# Designing an antibody Fv against a chromosome segregation ATPase

The target is a chromosome segregation ATPase from Actinopolymorpha.

Target sequence: MKAATPTGKAAVCARALAVQNSVGVLTAQDYTKVRNSQQNIAQVQKNLQSLQAVAPPEWKEQIAALSRAVSQLGKAIENLQGQATTAKAWQALGSAAEGVGKSTDNLRQSLSSTCPDLREGLAH

Starting Fv, numbered sequentially along each chain: VH: EVQLQQSGAELARPGASVKLSCKASGYTSTSDLIQWVKQRPGQGLEWIGAISLNLPYKRYIQNFKGKATLTADKSSSTAYMQLSSLASEDSAVYYCARLIAPSPNYPEEYWGQGTSVTVSS VL: DIVMTQSPASLSMAIGEKVTIRCITSTDVGGAINWYQQKPGEPPKLLISEDGILQPGVPSRFSSSGYGTDFVFTIENMLSEDVADYYCLQVRGPPATFGGGTKLEIK

A model of the two together, with the target as the first chain:
Amino acid sequence: MKAATPTGKAAVCARALAVQNSVGVLTAQDYTKVRNSQQNIAQVQKNLQSLQAVAPPEWKEQIAALSRAVSQLGKAIENLQGQATTAKAWQALGSAAEGVGKSTDNLRQSLSSTCPDLREGLAH
Amino acid sequence: EVQLQQSGAELARPGASVKLSCKASGYTSTSDLIQWVKQRPGQGLEWIGAISLNLPYKRYIQNFKGKATLTADKSSSTAYMQLSSLASEDSAVYYCARLIAPSPNYPEEYWGQGTSVTVSS
Amino acid sequence: DIVMTQSPASLSMAIGEKVTIRCITSTDVGGAINWYQQKPGEPPKLLISEDGILQPGVPSRFSSSGYGTDFVFTIENMLSEDVADYYCLQVRGPPATFGGGTKLEIK
Repeated sequence: MKAATPTGKAAVCARALAVQNSVGVLTAQDYTKVRNSQQNIAQVQKNLQSLQAVAPPEWKEQIAALSRAVSQLGKAIENLQGQATTAKAWQALGSAAEGVGKSTDNLRQSLSSTCPDLREGLAH
Repeated sequence: EVQLQQSGAELARPGASVKLSCKASGYTSTSDLIQWVKQRPGQGLEWIGAISLNLPYKRYIQNFKGKATLTADKSSSTAYMQLSSLASEDSAVYYCARLIAPSPNYPEEYWGQGTSVTVSS
Repeated sequence: DIVMTQSPASLSMAIGEKVTIRCITSTDVGGAINWYQQKPGEPPKLLISEDGILQPGVPSRFSSSGYGTDFVFTIENMLSEDVADYYCLQVRGPPATFGGGTKLEIK
């Protein structure tokens, strides 16, 4: 089988599903396990880069927004390691987690007509 | 209005377990943190642990690992603390406290009324 | 765990006097100290959060200063309603830990 550049609807939807699944893993894992969180964040970012490479231009801002939200969540998780229960640290974590949820939903909605299977990927 | 309602007083025998509840009502944030604090009669405050109602986060002070188990039910906005292998030193008032975001109009913390646990043979 | 040394353990003050309570931490906690008041039969109440932030409804005669390992809680012009137990709590290092408390009474 020759190597081929994956393009088109199937490649976009497969990579979008990979993003959705890795976000699900990240948001469900124990935030006190910082090394596990770092690994899961890295996987989401890798999947976002893969999706970015094949996504039409109209979706690129939503992909970038999710990448930024995931980075903010990573910072908030690391800050909890150095701060126990301060109101500021906890607010930052809550805002970052909400930002990941919102950005994931925005991307899913933008892809919903092209990739209908994404609607069910984060059910839990 | 933000409120924390704790479950009623518990009378238990040594070696038993009890499960205390702390229900958040009023405005509820998706990122609430519920802390648990012990106070024996005439003694100071001891931090036990914390659990988030919505995020996958919980922590305990070392002394209470194995003694206390924190759980939460997101759909009812209720945090629970189970105390196991009860002994006389576990007789105390147990408070829950809700940590919320800083605001000029609202305190950063709200406290429940406390639950008295009495362990007697 | 971060060890908290709160002093004095008890204090008797006359109305109008300045109250000073100290809290020393075993490790640098930056500004991450909360101060609580507890009156008999009541739950604790947060008066001052980290970095000396006064909570809504708390009179300005209450204040906190310090950074790192040495913290001071102050009540200017003590009133009879200030009779209570006071606690510091460090919120920097997991887990959070309380100071031993200070019982404040009227002389």

Every structure and outcome here is a computed prediction, and no binding has been measured.

1. What happens with threonine in place of heavy-chain Lys58, which grazes target Thr32, and glycine in place of heavy-chain Pro104, which has no lasting contact? The design ranks higher and becomes the template, the basis for further mutations. Thr58 still grazes Thr32, and Gly104 brushes target Gln91. Heavy-chain Pro102 and Asn105 gain backbone hydrogen bonds to Gln91, and heavy-chain Pro107 meets target Ala87. Glycine's flexibility may let CDR-H3 settle against the helix, though neither mutation is tested alone.

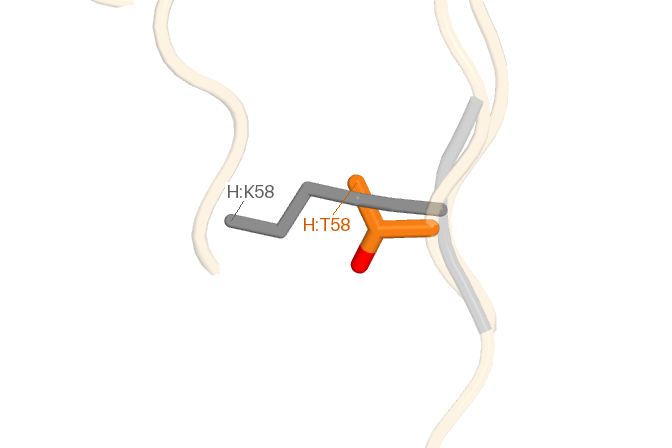
Threonine in place of heavy-chain Lys58, with the old side chain gray and the new one orange; target residues, blue in close-ups, are too distant to appear. The close-ups each come from a single predicted structure, whose polar contacts are dashed; the text follows the consensus of the predictions, so the two can differ.

2. Heavy-chain Ser31 makes a backbone hydrogen bond to target Trp90, and heavy-chain Ala101 rests on target Gln91. How do alanine in place of Ser31 and phenylalanine in place of Ala101 fare? This variant is predicted to bind more tightly and becomes the template. Ala31 keeps the bond, Phe101 spans target Ala87 and Gln91, and heavy-chain Thr30 reaches target Gly94. Heavy-chain Gly104 takes over the bonding to Gln91 from its loop neighbors. The ring plausibly covers more of the helix than a methyl group can.

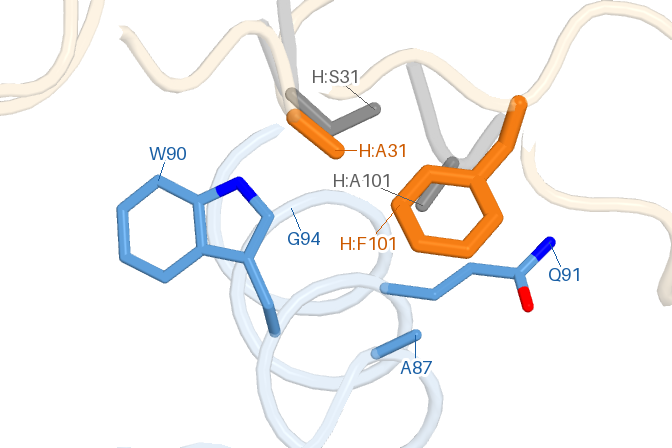
Phenylalanine in place of heavy-chain Ala101 and alanine in place of heavy-chain Ser31, with target Ala87, Trp90, Gln91 and Gly94.

3. What about glutamate in place of heavy-chain Asp32, which skims target Trp90, and tyrosine in place of heavy-chain Phe101, which covers target Ala87 and Gln91? The design ranks far lower, so the template stays. The antibody cannot be placed reliably, leaving no contacts to explain the drop.

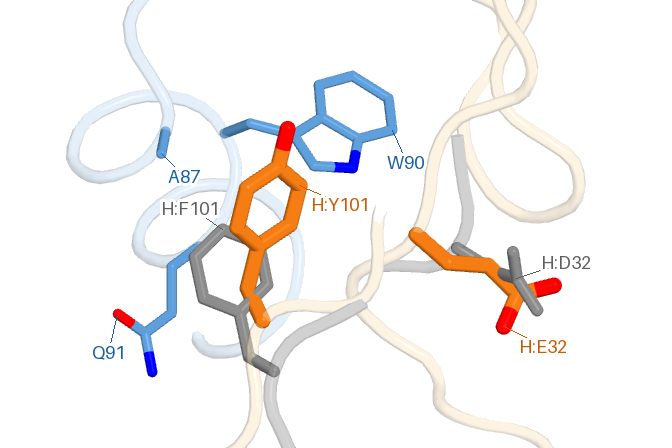
Tyrosine in place of heavy-chain Phe101 and glutamate in place of heavy-chain Asp32, laid onto the template's pose beside target Ala87, Trp90 and Gln91.

4. Heavy-chain Tyr57 lies against target Thr32, Leu80 and Trp90, and heavy-chain Arg59 against Thr32. What follows from phenylalanine in place of Tyr57 and lysine in place of Arg59? The modelled interaction gets weaker, and both are dropped. Phe57 only brushes target Asp30 and Tyr31, while Lys59 has no stable partner. The lost hydroxyl or guanidinium group may help position CDR-H2.

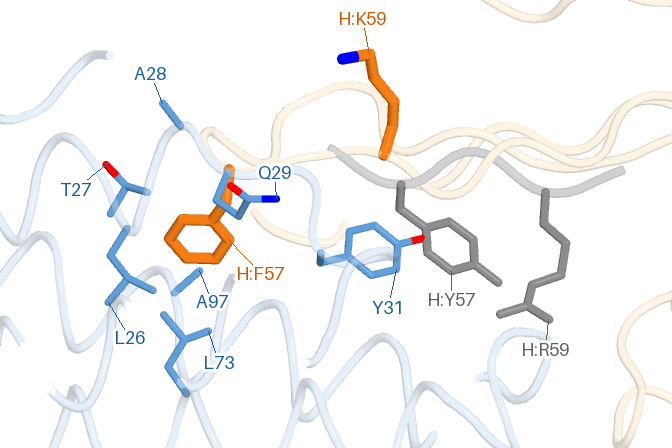
Phenylalanine in place of heavy-chain Tyr57 and lysine in place of heavy-chain Arg59, with the old binder laid onto the new pose near target Ala28, Gln29 and Tyr31.

5. How does tyrosine in place of heavy-chain Phe101, over target Ala87 and Gln91, fare alongside lysine in place of light-chain Gly93, which lacks a regular contact? The pair is expected to hurt badly and is discarded. Again the binding arrangement is uncertain. Tyr101 is shared with round 3, suggesting that its hydroxyl is poorly accommodated, although it is never tried alone.

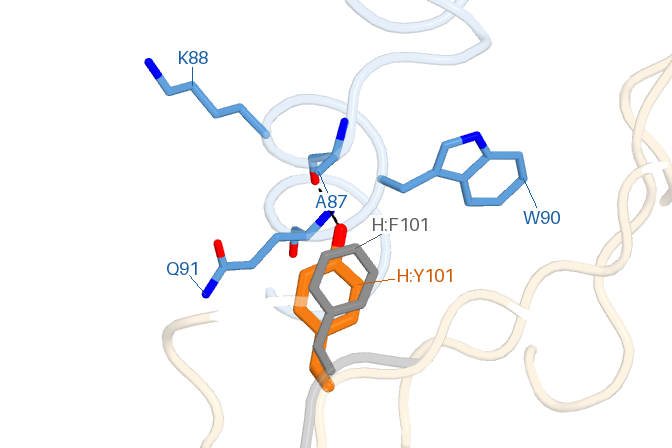
Tyrosine in place of heavy-chain Phe101, with target Ala87, Lys88, Trp90 and Gln91.

6. Heavy-chain Pro56 nestles against target Ala28, Gln29 and Tyr31, pairing backbones with Tyr31, while heavy-chain Gly104 bonds to target Gln91. What do leucine in place of Pro56 and serine in place of Gly104 do? The variant is predicted to bind much more weakly, and the template stands. Ser104 keeps its backbone bond, but Leu56 loses the pairing and merely skims Ala28 and Tyr31. Proline's rigid ring probably shapes the loop for this patch.

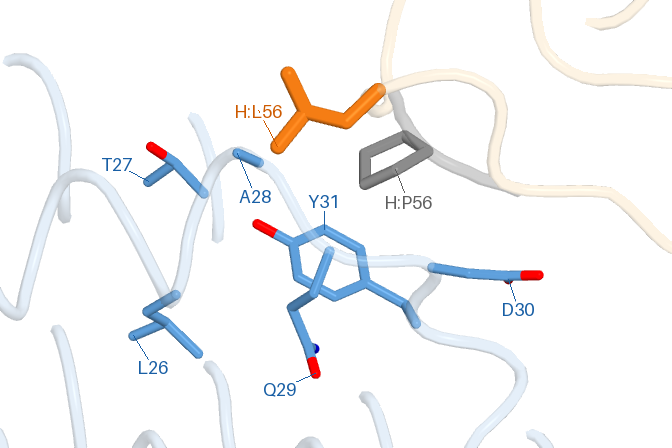
Leucine in place of heavy-chain Pro56, with target Ala28, Gln29, Asp30 and Tyr31.

7. What comes of alanine in place of heavy-chain Leu33, which contacts target Trp90, and alanine in place of light-chain Pro94, which grazes target Gly82? The result ranks lower and is set aside. Ala33 still meets Trp90, and Ala94 brushes target Ala84. Heavy-chain Ser52 loses Trp90, though other contacts appear, including a salt bridge from light-chain Asp51 to target Lys88. Thinner packing or a looser light-chain loop could outweigh those gains.

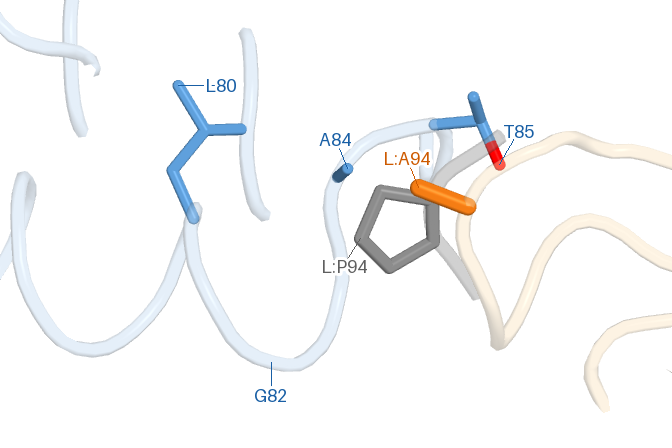
Alanine in place of light-chain Pro94, with target Leu80, Gly82, Ala84 and Thr85.

8. Heavy-chain Ala31 bonds through its backbone to target Trp90, and light-chain Gly93 has no settled contact. How will aspartate in place of Ala31 and tyrosine in place of Gly93 compare? This is expected to be a far weaker binder and is not kept. Asp31 retains the bond and leans on Trp90, while Tyr93 just reaches target Gly82. These contacts do not explain the loss, though burying a charge or replacing a flexible glycine could be costly.

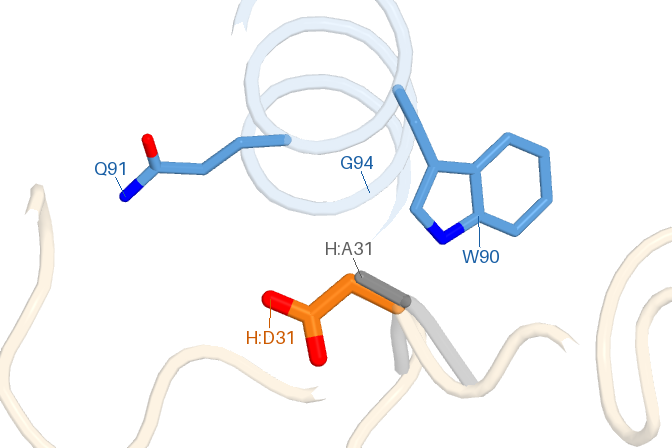
Aspartate in place of heavy-chain Ala31, with target Trp90, Gln91 and Gly94.

9. Heavy-chain Leu33 touches target Trp90, heavy-chain Leu55 touches target Tyr31, Trp90, Leu93 and Ala97, and light-chain Pro95 has no persistent contact. What about phenylalanine in place of Leu33, isoleucine in place of Leu55 and tyrosine in place of Pro95? The modelled interaction gets stronger, and all three enter the template. Ile55 keeps Tyr31 and Leu93, and Tyr95 stays unengaged. Trp90 now meets heavy-chain Phe33, Gln35 and Ala50 while leaving Ser52. A snugger pocket for the tryptophan is a plausible reason, but the credit cannot be divided.

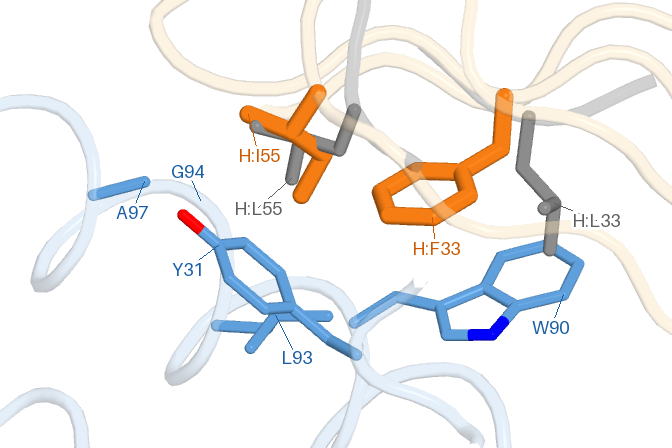
Isoleucine in place of heavy-chain Leu55 and phenylalanine in place of heavy-chain Leu33, with target Tyr31, Trp90 and Leu93.

10. Heavy-chain Tyr57 now contacts target Thr32, Leu80, Trp90 and Leu93 and hydrogen-bonds to Trp90, while heavy-chain Arg59 touches Thr32. What happens with methionine in place of Tyr57 and proline in place of Arg59? Together they are expected to hurt, so neither stays. Both keep the old neighbors, but the hydrogen bond disappears, and heavy-chain Gln35, Ala50 and Leu99 lose Trp90. Nonpolar contact alone seems insufficient here.

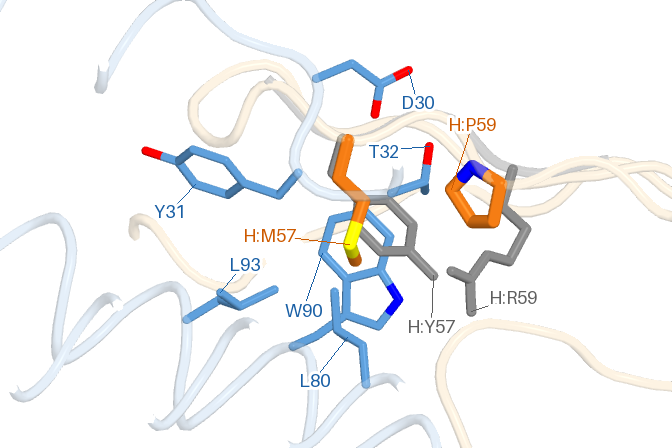
Methionine in place of heavy-chain Tyr57 and proline in place of heavy-chain Arg59, with target Tyr31, Thr32, Leu80, Trp90 and Leu93.

11. What is the effect of aspartate in place of heavy-chain Asn105, which brushes target Gln91, and asparagine in place of heavy-chain Tyr106, which has no lasting contact? The ranking is about the same, and the template is retained. Neither new residue engages the target, which may explain this, although light-chain Gly93 gains a backbone bond with target Ala84.

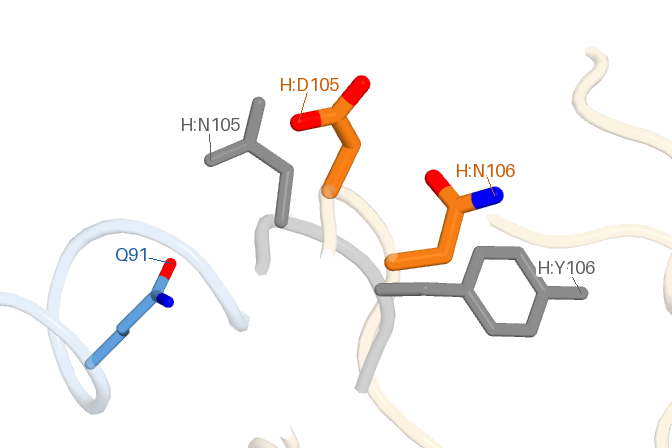
Aspartate in place of heavy-chain Asn105 and asparagine in place of heavy-chain Tyr106, with target Gln91.

12. Heavy-chain Tyr57 and Phe101 both contact target Trp90 and its surroundings, and light-chain Glu50 hydrogen-bonds to target Thr85. How do tryptophan in place of Tyr57, asparagine in place of Phe101 and aspartate in place of Glu50 fare? The trio ranks far lower and is dropped. No dependable complex emerges, so the cause is unclear, though altering both aromatic neighbors of Trp90 may contribute.

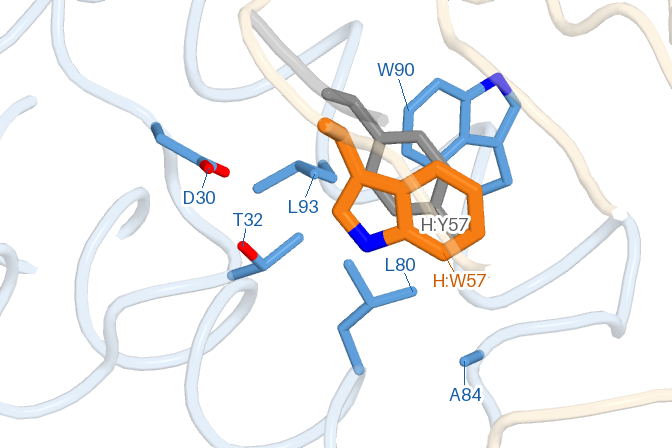
Tryptophan in place of heavy-chain Tyr57, with target Thr32, Leu80, Ala84, Trp90 and Leu93.

13. What about valine in place of heavy-chain Tyr57, which bonds to target Trp90, and leucine in place of light-chain Val91, which pairs backbones with target Thr86? The design is predicted to bind far more weakly, leaving the template unchanged. Leu91 preserves the pairing. Val57 touches target Tyr31 and Trp90 but gives up Thr32, Leu80, Leu93 and the hydrogen bond, so it is probably too short.

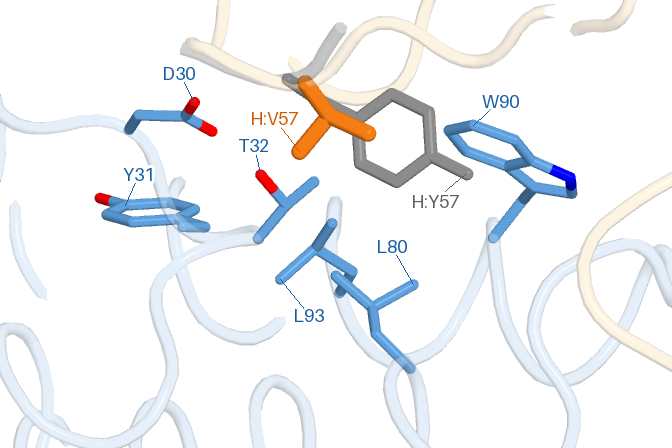
Valine in place of heavy-chain Tyr57, with target Tyr31, Thr32, Leu80, Trp90 and Leu93.

14. Heavy-chain Asn105 grazes target Gln91, and heavy-chain Pro107 currently has no firm contact. What do aspartate in place of Asn105 and phenylalanine in place of Pro107 do? Predicted binding hardly changes, and neither is adopted. Asp105 is unengaged, and Phe107 reaches target Ala87 as heavy-chain Leu99 loses it, perhaps an even trade.

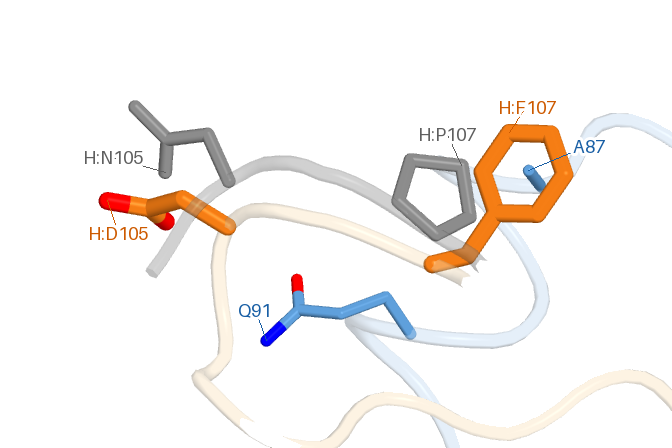
Phenylalanine in place of heavy-chain Pro107 and aspartate in place of heavy-chain Asn105, with target Ala87 and Gln91.

15. Neither heavy-chain Tyr106 nor light-chain Val29 consistently touches the target. What follows from asparagine in place of Tyr106 and alanine in place of Val29? The design ranks higher and becomes the template. Both positions remain out of contact, but light-chain Glu50 meets target Ala87, and light-chain Gly93 pairs backbones with target Ala84. The effect is presumably indirect, and since round 11 has Asn106 and the same pairing without a gain, the contacts do not settle it.

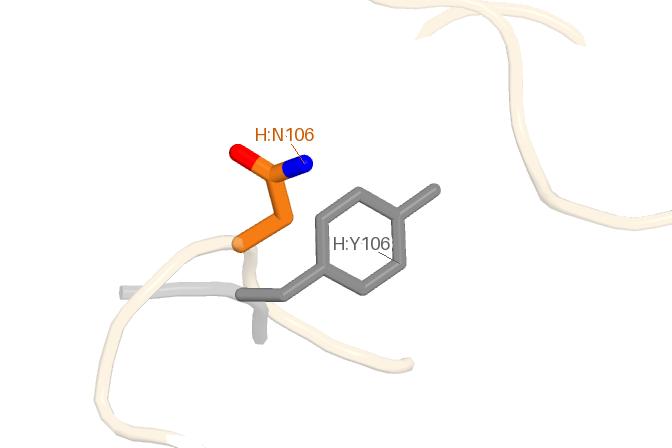
Asparagine in place of heavy-chain Tyr106, with no target residue near enough to draw.

The round 15 design is the best overall, carrying the mutations of rounds 1, 2, 9 and 15 and ranking far higher than the start.

Final Fv: VH: EVQLQQSGAELARPGASVKLSCKASGYTSTADFIQWVKQRPGQGLEWIGAISLNIPYTRYIQNFKGKATLTADKSSSTAYMQLSSLASEDSAVYYCARLIFPSGNNPEEYWGQGTSVTVSS VL: DIVMTQSPASLSMAIGEKVTIRCITSTDAGGAINWYQQKPGEPPKLLISEDGILQPGVPSRFSSSGYGTDFVFTIENMLSEDVADYYCLQVRGPYATFGGGTKLEIK

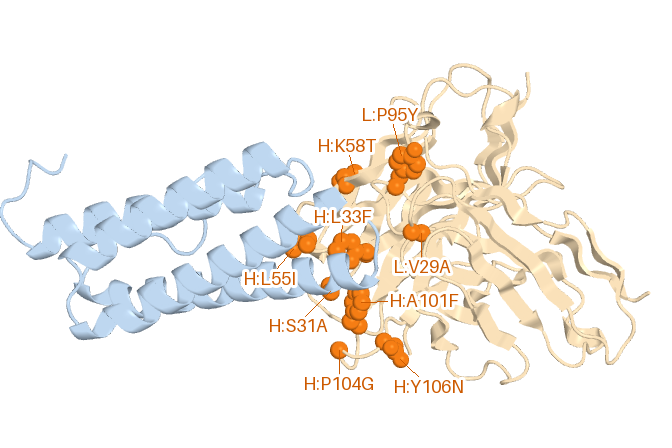
The final complex, with the target pale blue, the binder pale orange and side chains that differ from the start as orange spheres.

The predictions favor a binder that surrounds target Trp90 with aromatic side chains. On the heavy chain, that means phenylalanine at 33 and 101 and tyrosine at 57, which in the final model hydrogen-bonds to Trp90 and the backbone of target Ala84. They also favor rigid heavy-chain Pro56 and nonpolar Ile55 against target Tyr31, heavy-chain Arg59 against target Thr32, and flexible heavy-chain Gly104 beside target Gln91. Light-chain residues 91 to 93 hold target Ala84 through Thr86 largely by backbone hydrogen bonds.

Because the mutations come in groups, the cautions are inferences. The predictions disfavor replacing heavy-chain Tyr57 or Pro56, adding polarity at heavy-chain 101, shrinking heavy-chain 33, placing an acidic residue at heavy-chain 31, or giving light-chain 93 a large side chain.